Designing a minibinder against Gp28

Target sequence, Gp28: MAATLKLGTKIPGTSAEGNITTLWVPTIANIKAPTLDELNAGTDISNYVMLGGWSFSPSQDSVSDQRENTTQDFGAPGRKSAGDISIEVIDNTNTEHQDQNEAVTLMAENNEGFIVRRRGMATDAPLAAGQKLTVVAVRCGEKQVINPDANTMIRSKIPLFAKAPGWESETAAIAAPAAGKTGA

Starting minibinder, 72 residues: SFNFNYFYVAAKLAGLTQKQRNKFLLLIQRLQNEGASFREVQRRLRRFVRKNGSPEQERRYRRYMREFLRSQ

Computed backbone of the complex, before any changes:
């Protein structure tokens, strides 16, 4: 028998629920390689973020490539756009839990920082070098109060606006620790 | 643009406990609601750390705030 391509291999998947970590980070020097020090200075907001509450759908234009030797239209990847960005979070304003309200307090209108997301590992898994991240540099807009439906939590949607240095869609990784001397 | 994040991070790195940071967060919310100036925010948050934290925590808080402001 000649060798044949193996077909139909089953590929396991992982549930999203409980396997996403979201951080609000004030400073990242290189968004392609956030450091552990930068990330550890951030705030874990995972427990505020509603399931499905992160909205980030960057798009990419196509560049037209029409050649005289064919009637087929070809294309190449072009300019990238962040699109509409938002995050829906628990909002404890005016409640008995208002001292546990980091997301809406720190992500106030005009505040700048970085949304960092890690998926595919338990929410509380320790941060470590090499883990793949989404990183988005943003300026926060005015929060939008969400009308509650029956049996829903009180929450708000924070619109986000991409800014320099831009974003990495799971194309960043936590930097390896610097070799040698510790800082003072 | 006025960013409360650096103050909260400085409190965390200074070693304030979660309970202390919860109270710190309430003060941040009040300052936001008052529209307090940067200098007033700086003064009131430092005073909070002095009154509610240890002397070592206050020294660390001040050091981190200097580093953050210098990096601006």
């Amino acid at each position: 028998m000649a060798a044949t391509l193996k077909l139909g291999t089953k590929i396991p998947g992982t549930s999203a629920e409980g396997n996403i970590t979201t951080l609000w980070v004030p400073t990242i020097a290189n968004i392609k390689a956030p450091t552990l020090d930068e990330l550890n200075a951030g705030t874990d907001i995972s427990n505020y973020v509603m399931l499905g509450g992160w909205s980030f759908s960057p798009s990419q234009d196509s560049v037209s490539d029409q050649r005289e030797n064919t009637t087929q239209d070809f294309g190449a990847p072009g300019r990238k756009s962040a699109g509409d960005i938002s995050i829906e979070v628990i909002d404890n304003t005016n409640t008995e839990h208002q001292d546990q309200n980091e997301a809406v307090t720190l992500m106030a209108e005009n505040n700048e920082g970085f949304i960092v997301r890690r998926r595919g590992m338990a929410t509380d898994a320790p941060l470590a070098a090499g883990q793949k991240l989404t990183v988005v540099a943003v300026r926060c807009g005015e929060k939008q109060v969400i009308n509650p439906d029956a049996n829903t939590m009180i929450r708000s949607k924070i619109p986000l606006f991409a800014k320099a240095p831009g974003w990495e869609s799971e194309t960043a990784a936590i930097a390896a620790p610097a070799a040698g001397k510790t800082g003072a | 643009s006025f960013n409360f994040n650096y103050f909260y991070v400085a409190a965390k790195l200074a070693g304030l406990t979660q309970k202390q940071r919860n109270k710190f967060l309430l003060l941040i919310q009040r300052l936001q609601n008052e529209g307090a100036s940067f200098r007033e925010v700086q003064r009131r948050l430092r005073r909070f750390v002095r009154k509610n934290g240890s002397p070592e925590q206050e020294r660390r808080y001040r050091r981190y705030m200097r580093e953050f402001l210098r990096s601006q």

Two binder helices cover the site. Helix 1 lies against the target's Trp24, Pro26, Ala41 and Leu106, a largely nonpolar surface, and the loop before it reaches target Asn111 and Glu112. Helix 2 follows a more polar stretch of the target, from Gln98 to Thr105, which includes the acidic Asp99 and Glu102.

Every structure and outcome here is computed, and none is measured. Each design is compared with the baseline, the best design up to that point.

1. What happens when N5L and F68L are made together? The pair is predicted to be advantageous and becomes the baseline. In helix 1, the binder's Asn5 rests against target Trp24 and hydrogen bonds to it. Leu5 gives up that bond but touches Trp24, Pro26 and Leu106, plausibly a better match for these nonpolar neighbours. Binder Gln18 also gains a hydrogen bond to target Glu102. Position 68, in helix 4, has no lasting target contact before or after, but the two changes cannot be judged separately.

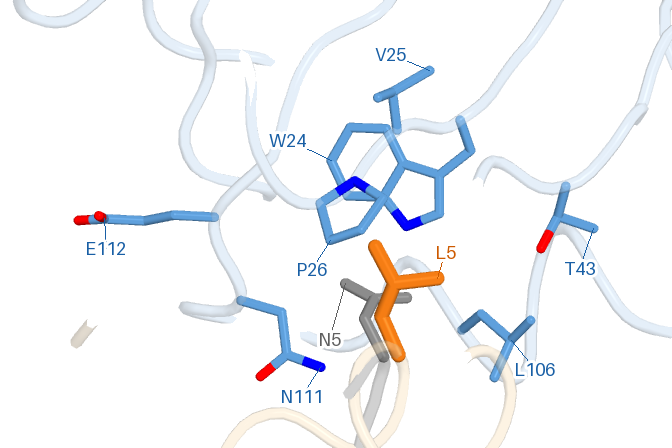
N5L near target Trp24, Pro26 and Leu106, with the old side chain gray, the new one orange and target residues blue. The close-ups each come from a single predicted structure, whose polar contacts are dashed; some don't hold up in repeat predictions, and the text doesn't count them.

2. How does N22R fare in helix 2? It is predicted to be advantageous and is carried forward. Binder Asn22 simply leans on target Asp99, whereas Arg22 forms a salt bridge with it and also reaches Gln100. A long, positive side chain appears to suit this acidic loop, even though binder Gln18 loses its bond to Glu102.

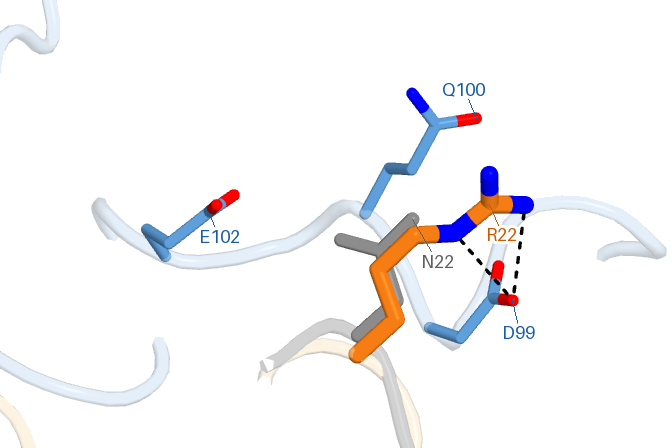
N22R beside target Asp99, Gln100 and Glu102.

3. What does V9P do in helix 1? This change is predicted to be severely damaging and is dropped. Binder Val9 touches target Pro26 and Ala41, while proline keeps only Pro26. The binder shifts, and its opening loop loses hydrogen bonds involving backbone atoms at target Asn111 and Glu112, although other contacts appear. Proline lacks the amide hydrogen that a helix relies on, so distortion of the helix is a likely cause.

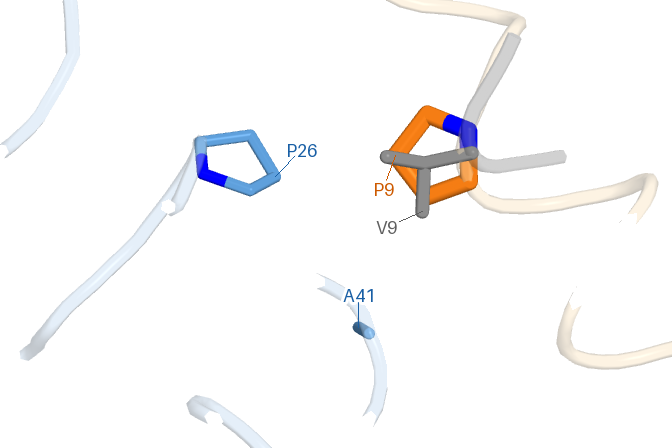
V9P with target Pro26 and Ala41.

4. Does the hydroxyl added by F4Y matter? It is predicted to be tolerated, with no real gain, so the baseline stays. With either ring, this helix 1 residue hydrogen bonds to target Asn111 through its backbone, which probably explains the indifference.

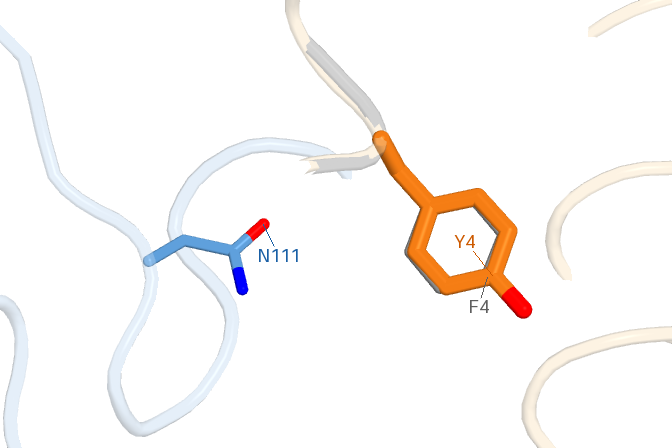
F4Y next to target Asn111.

5. What if Y6I replaces a helix 1 ring with a branched side chain? The change is predicted to be highly damaging and is not kept. Binder Tyr6 lies against target Pro26, as aromatic rings often do with proline. The new design cannot be placed reliably on the target, so its contacts offer no explanation.

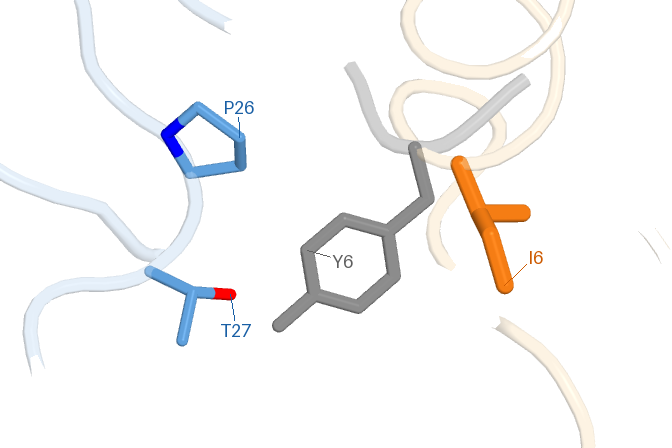
Y6I near target Pro26 and Thr27.

6. How about L13H, further along helix 1? It is predicted to be damaging, and leucine stays. Binder Leu13 touches target Ala41, but His13 holds no stable contact. The more polar ring is presumably a poorer partner for alanine's methyl group. The backbone bond from binder Phe4 to target Asn111 also disappears.

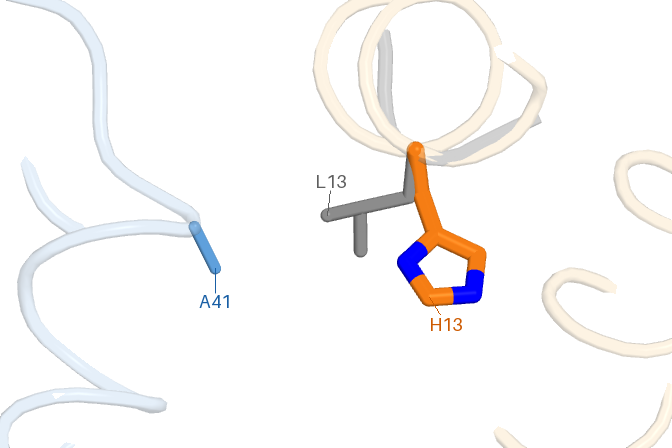
L13H beside target Ala41.

7. What comes of S71N in helix 4? The predicted effect is neutral, leaving the baseline as it is. Binder Ser71 only grazes target Thr27 and Asn71 has no persistent contact, so little seems to be at stake.

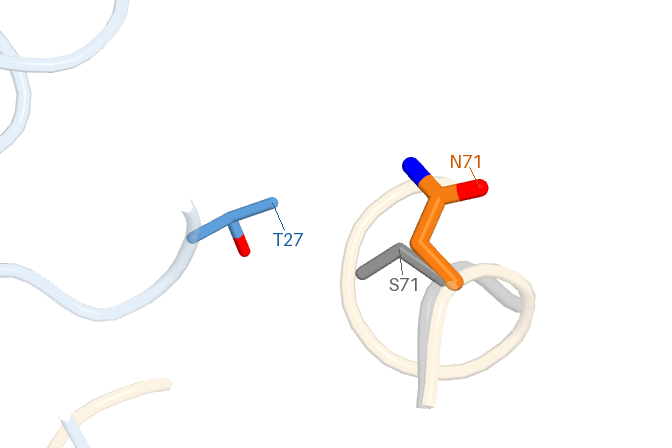
S71N with target Thr27.

8. What do K12R and R22Q do in combination? Together they are predicted to be severely damaging, and neither is kept. In the baseline, binder Lys12 in helix 1 hydrogen bonds to the backbone of target Asn40 and Gly42, while Arg22 pairs with target Asp99. The new design has no dependable placement. Removing the charge at position 22 could be responsible, but this design alone cannot separate the changes.

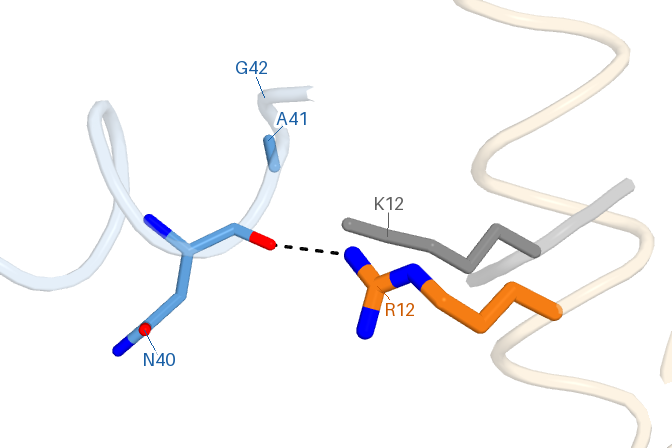
K12R near target Asn40, Ala41 and Gly42.

9. How does V9S play out? Serine is predicted to be advantageous and joins the baseline. Binder Val9's nonpolar contacts with target Pro26 and Ala41 give way to a hydrogen bond to the Ala41 backbone. Binder Leu5 now touches target Val25, Tyr8 reaches Thr43, and Leu68 meets Pro26, suggesting that the smaller residue lets the binder settle differently. The gain comes despite losing Leu5's contact with Leu106, Phe4's backbone bond to Asn111 and Arg22's salt bridge.

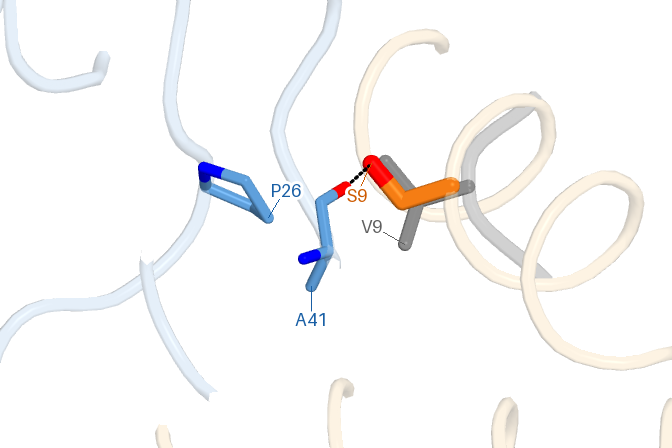
V9S with target Pro26 and Ala41.

10. What follows from N3S in the opening loop? It is predicted to be tolerated, without displacing the baseline. Like Asn3, binder Ser3 sits against target Asn111 and hydrogen bonds to the Glu112 backbone, so either small polar residue seems to serve. Added bonds from binder Ser1 to target Asn110 and from Phe4 to Asn111 bring no clear benefit.

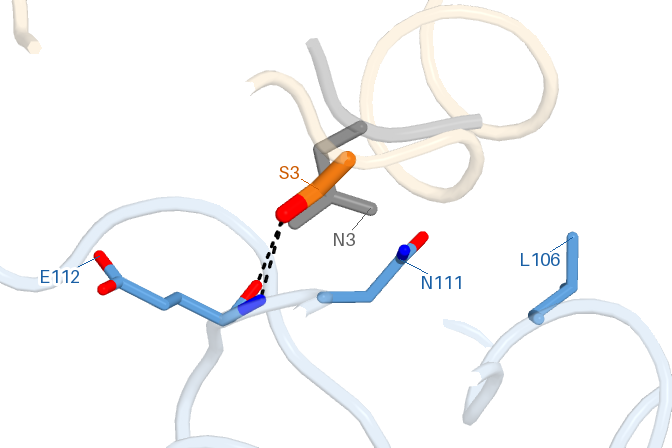
N3S near target Leu106, Asn111 and Glu112.

11. What does K12R do alone? The prediction is essentially unchanged, and lysine remains. Binder Arg12 makes the same bonds to the backbone of target Asn40 and Gly42, as suits another long hydrogen bond donor. Elsewhere, Arg22 regains its salt bridge and Leu68 leaves target Pro26. This points toward R22Q as the trouble in design 8, although the baseline has since changed.

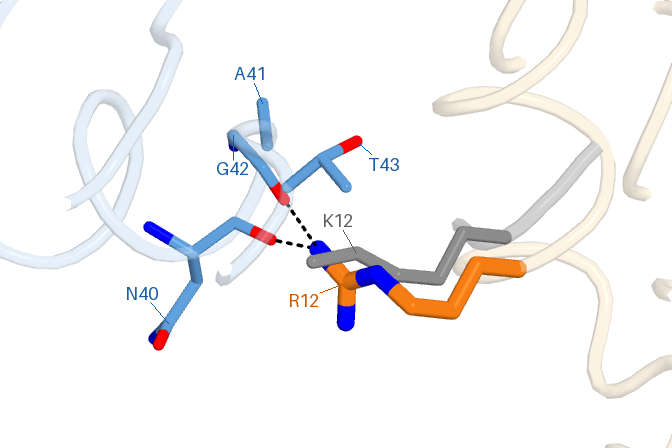
K12R beside target Asn40, Gly42 and Thr43.

12. Where does L5D lead? It is predicted to be strongly damaging and is discarded. Binder Leu5 nestles against target Trp24, Val25 and Pro26. Asp5 keeps Trp24 and Pro26 but loses Val25, and burying a charge on this nonpolar patch is probably costly. Binder Leu25 and Leu68 also lose touch with target Leu106 and Pro26, respectively.

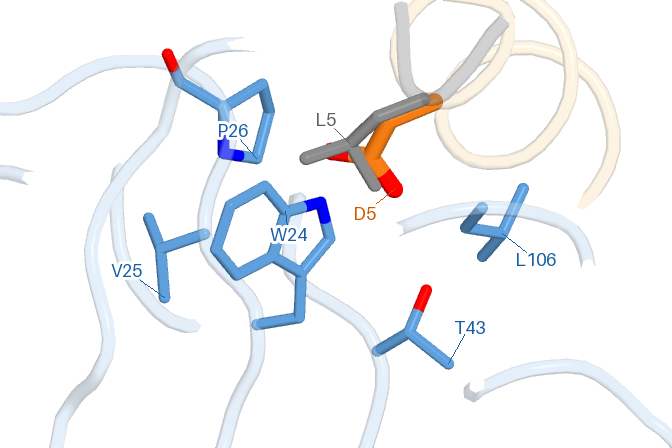
L5D among target Trp24, Val25 and Pro26.

13. What happens when Y6I comes with S54T? The pair is predicted to be tolerated, roughly matching the baseline, which stays. Binder Ile6 only brushes target Pro26, where Tyr6 rests against it, and loop position 54 has no stable target contact either way. Binder Gln72 gains hydrogen bonds to target Pro26 and Thr27, while Leu68 and Ser71 lose their contacts there. The contrast with design 5 might reflect Ser9, Thr54 or both, so the need for tyrosine seems to depend on context.

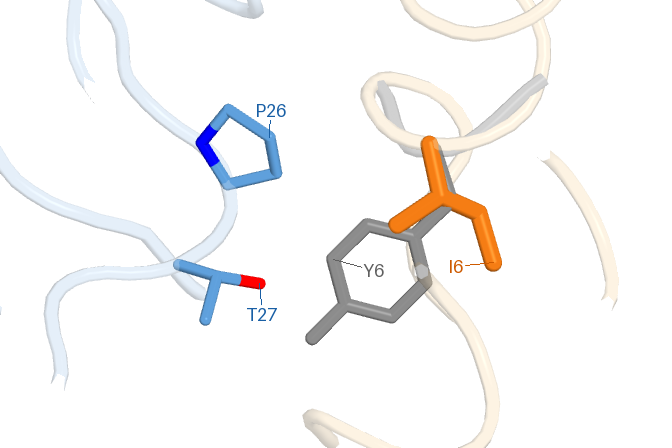
Y6I with target Pro26 and Thr27.

14. How do F2Y and F4H fare near the start of the chain? They are predicted to be damaging and are left behind. In the loop, binder Phe2 bonds through its backbone to target Asn111, which Tyr2 scarcely reaches. Position 4 skims target Leu106 and Asn111 with either side chain. The lost bond or the more polar rings may matter, but neither change can be singled out.

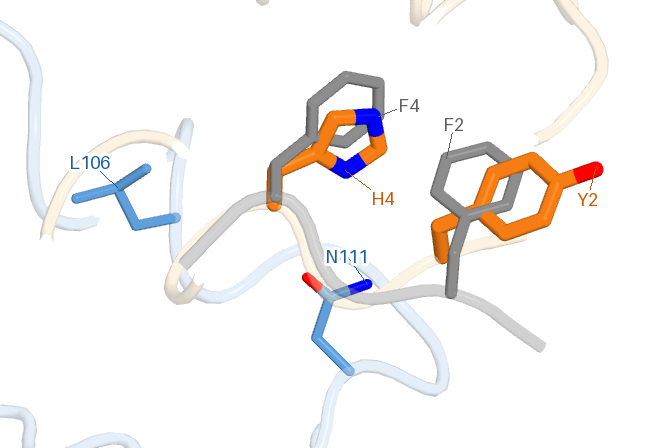
F2Y and F4H near target Leu106 and Asn111.

15. Does Y64H in helix 4 make a difference? Histidine is predicted to be tolerated, with no advantage, and is not adopted. Neither residue holds a contact with the target, which fits the outcome. Binder Arg22's salt bridge to target Asp99 returns without evident benefit.

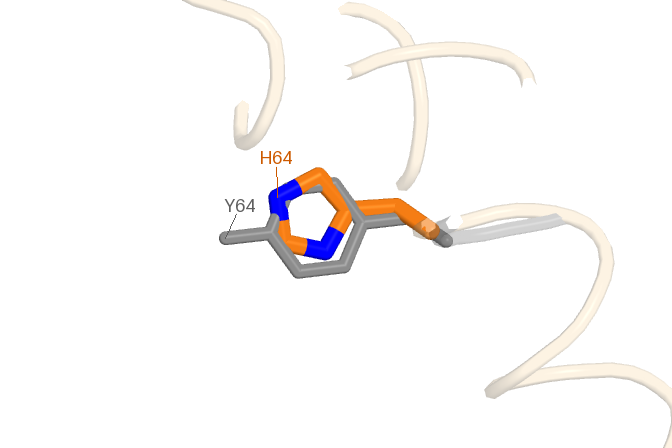
Y64H, with no target residue close enough to be drawn.

16. What about K12L with L25M? The combination is predicted to be neutral, so the baseline holds. Binder Leu12 cannot make lysine's hydrogen bonds and hardly meets target Asn40 and Gly42. In helix 2, the similarly nonpolar Met25 keeps Leu25's contacts with target Glu102, Thr105 and Leu106, trading Asn101 for Asp99. Lysine's bonds may be dispensable, or offset by methionine or by new bonds from binder Asn3 and Tyr6 to target Asn111 and Pro26.

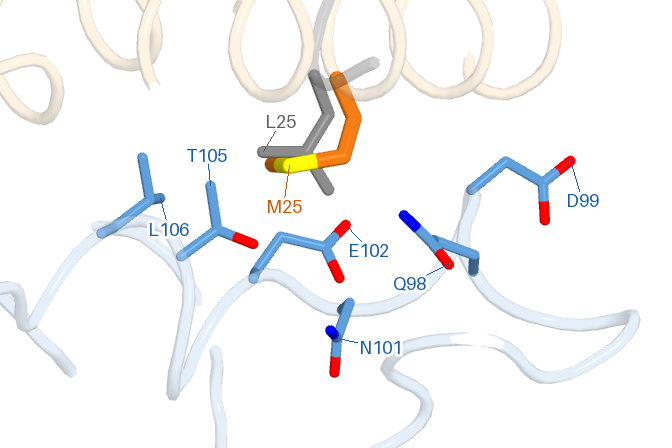
L25M among target Asp99, Asn101, Glu102, Thr105 and Leu106.

17. What results from R22F and L26M in helix 2? The pair is predicted to be severely damaging and is rejected. Binder Arg22 lies against target Asp99 and Gln100, and Leu26 against Gln98 and Asp99, but the new design finds no reliable position. Phenylalanine plausibly suits the acidic loop poorly, though methionine may share the blame.

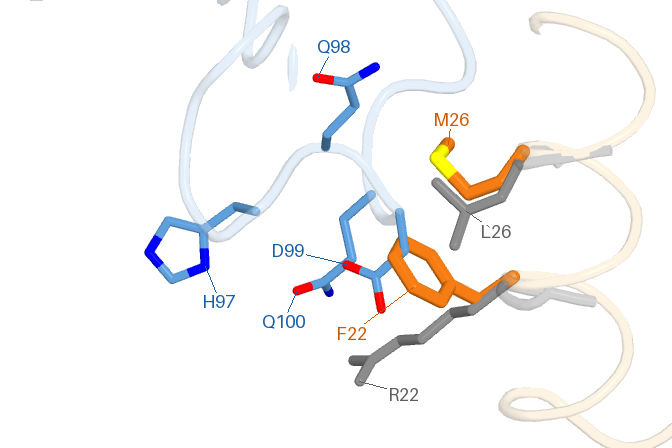
R22F and L26M laid onto the earlier design's pose, near target Gln98, Asp99 and Gln100.

The best design overall is design 9, which carries N5L, V9S, N22R and F68L. It is predicted to be far better than the start, with a confidently modelled interface.

Final sequence: SFNFLYFYSAAKLAGLTQKQRRKFLLLIQRLQNEGASFREVQRRLRRFVRKNGSPEQERRYRRYMRELLRSQ

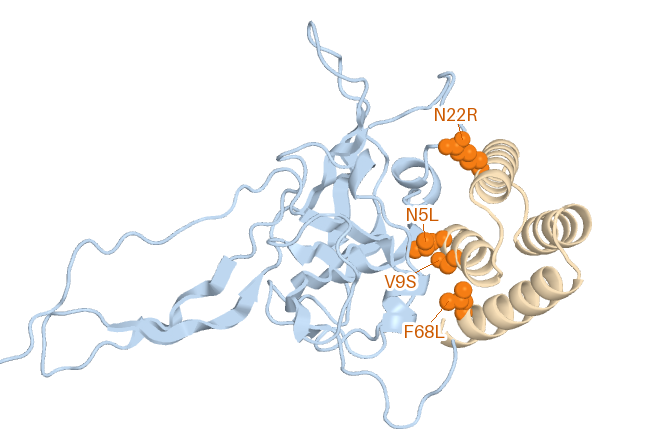
The final complex, with the target pale blue, the binder pale orange and side chains that differ from the start as orange spheres.

What does Gp28 want from a binder? On helix 1, the predictions favor a nonpolar side chain at position 5 against target Trp24, Val25 and Pro26, a small hydrogen bond donor at 9 for the Ala41 backbone, and leucine at 13 against Ala41. Tyrosine is the safer choice at 6, beside target Pro26, while position 12 is more permissive. On helix 2, they favor arginine at 22 beside target Asp99 and Gln100, even without a constant salt bridge, and a nonpolar residue at 25.

Binder Tyr8, Leu26, Gln29 and Gln32 also carry the modelled interface along target Gln98 to Leu106, though none is tested alone. A small polar residue serves at binder position 3, and the changes at 64 and 71 matter little. The predictions argue against aspartate at 5, proline at 9 and histidine at 13, and, on the evidence of paired changes only, against replacing Arg22 or making both Phe2 and Phe4 more polar.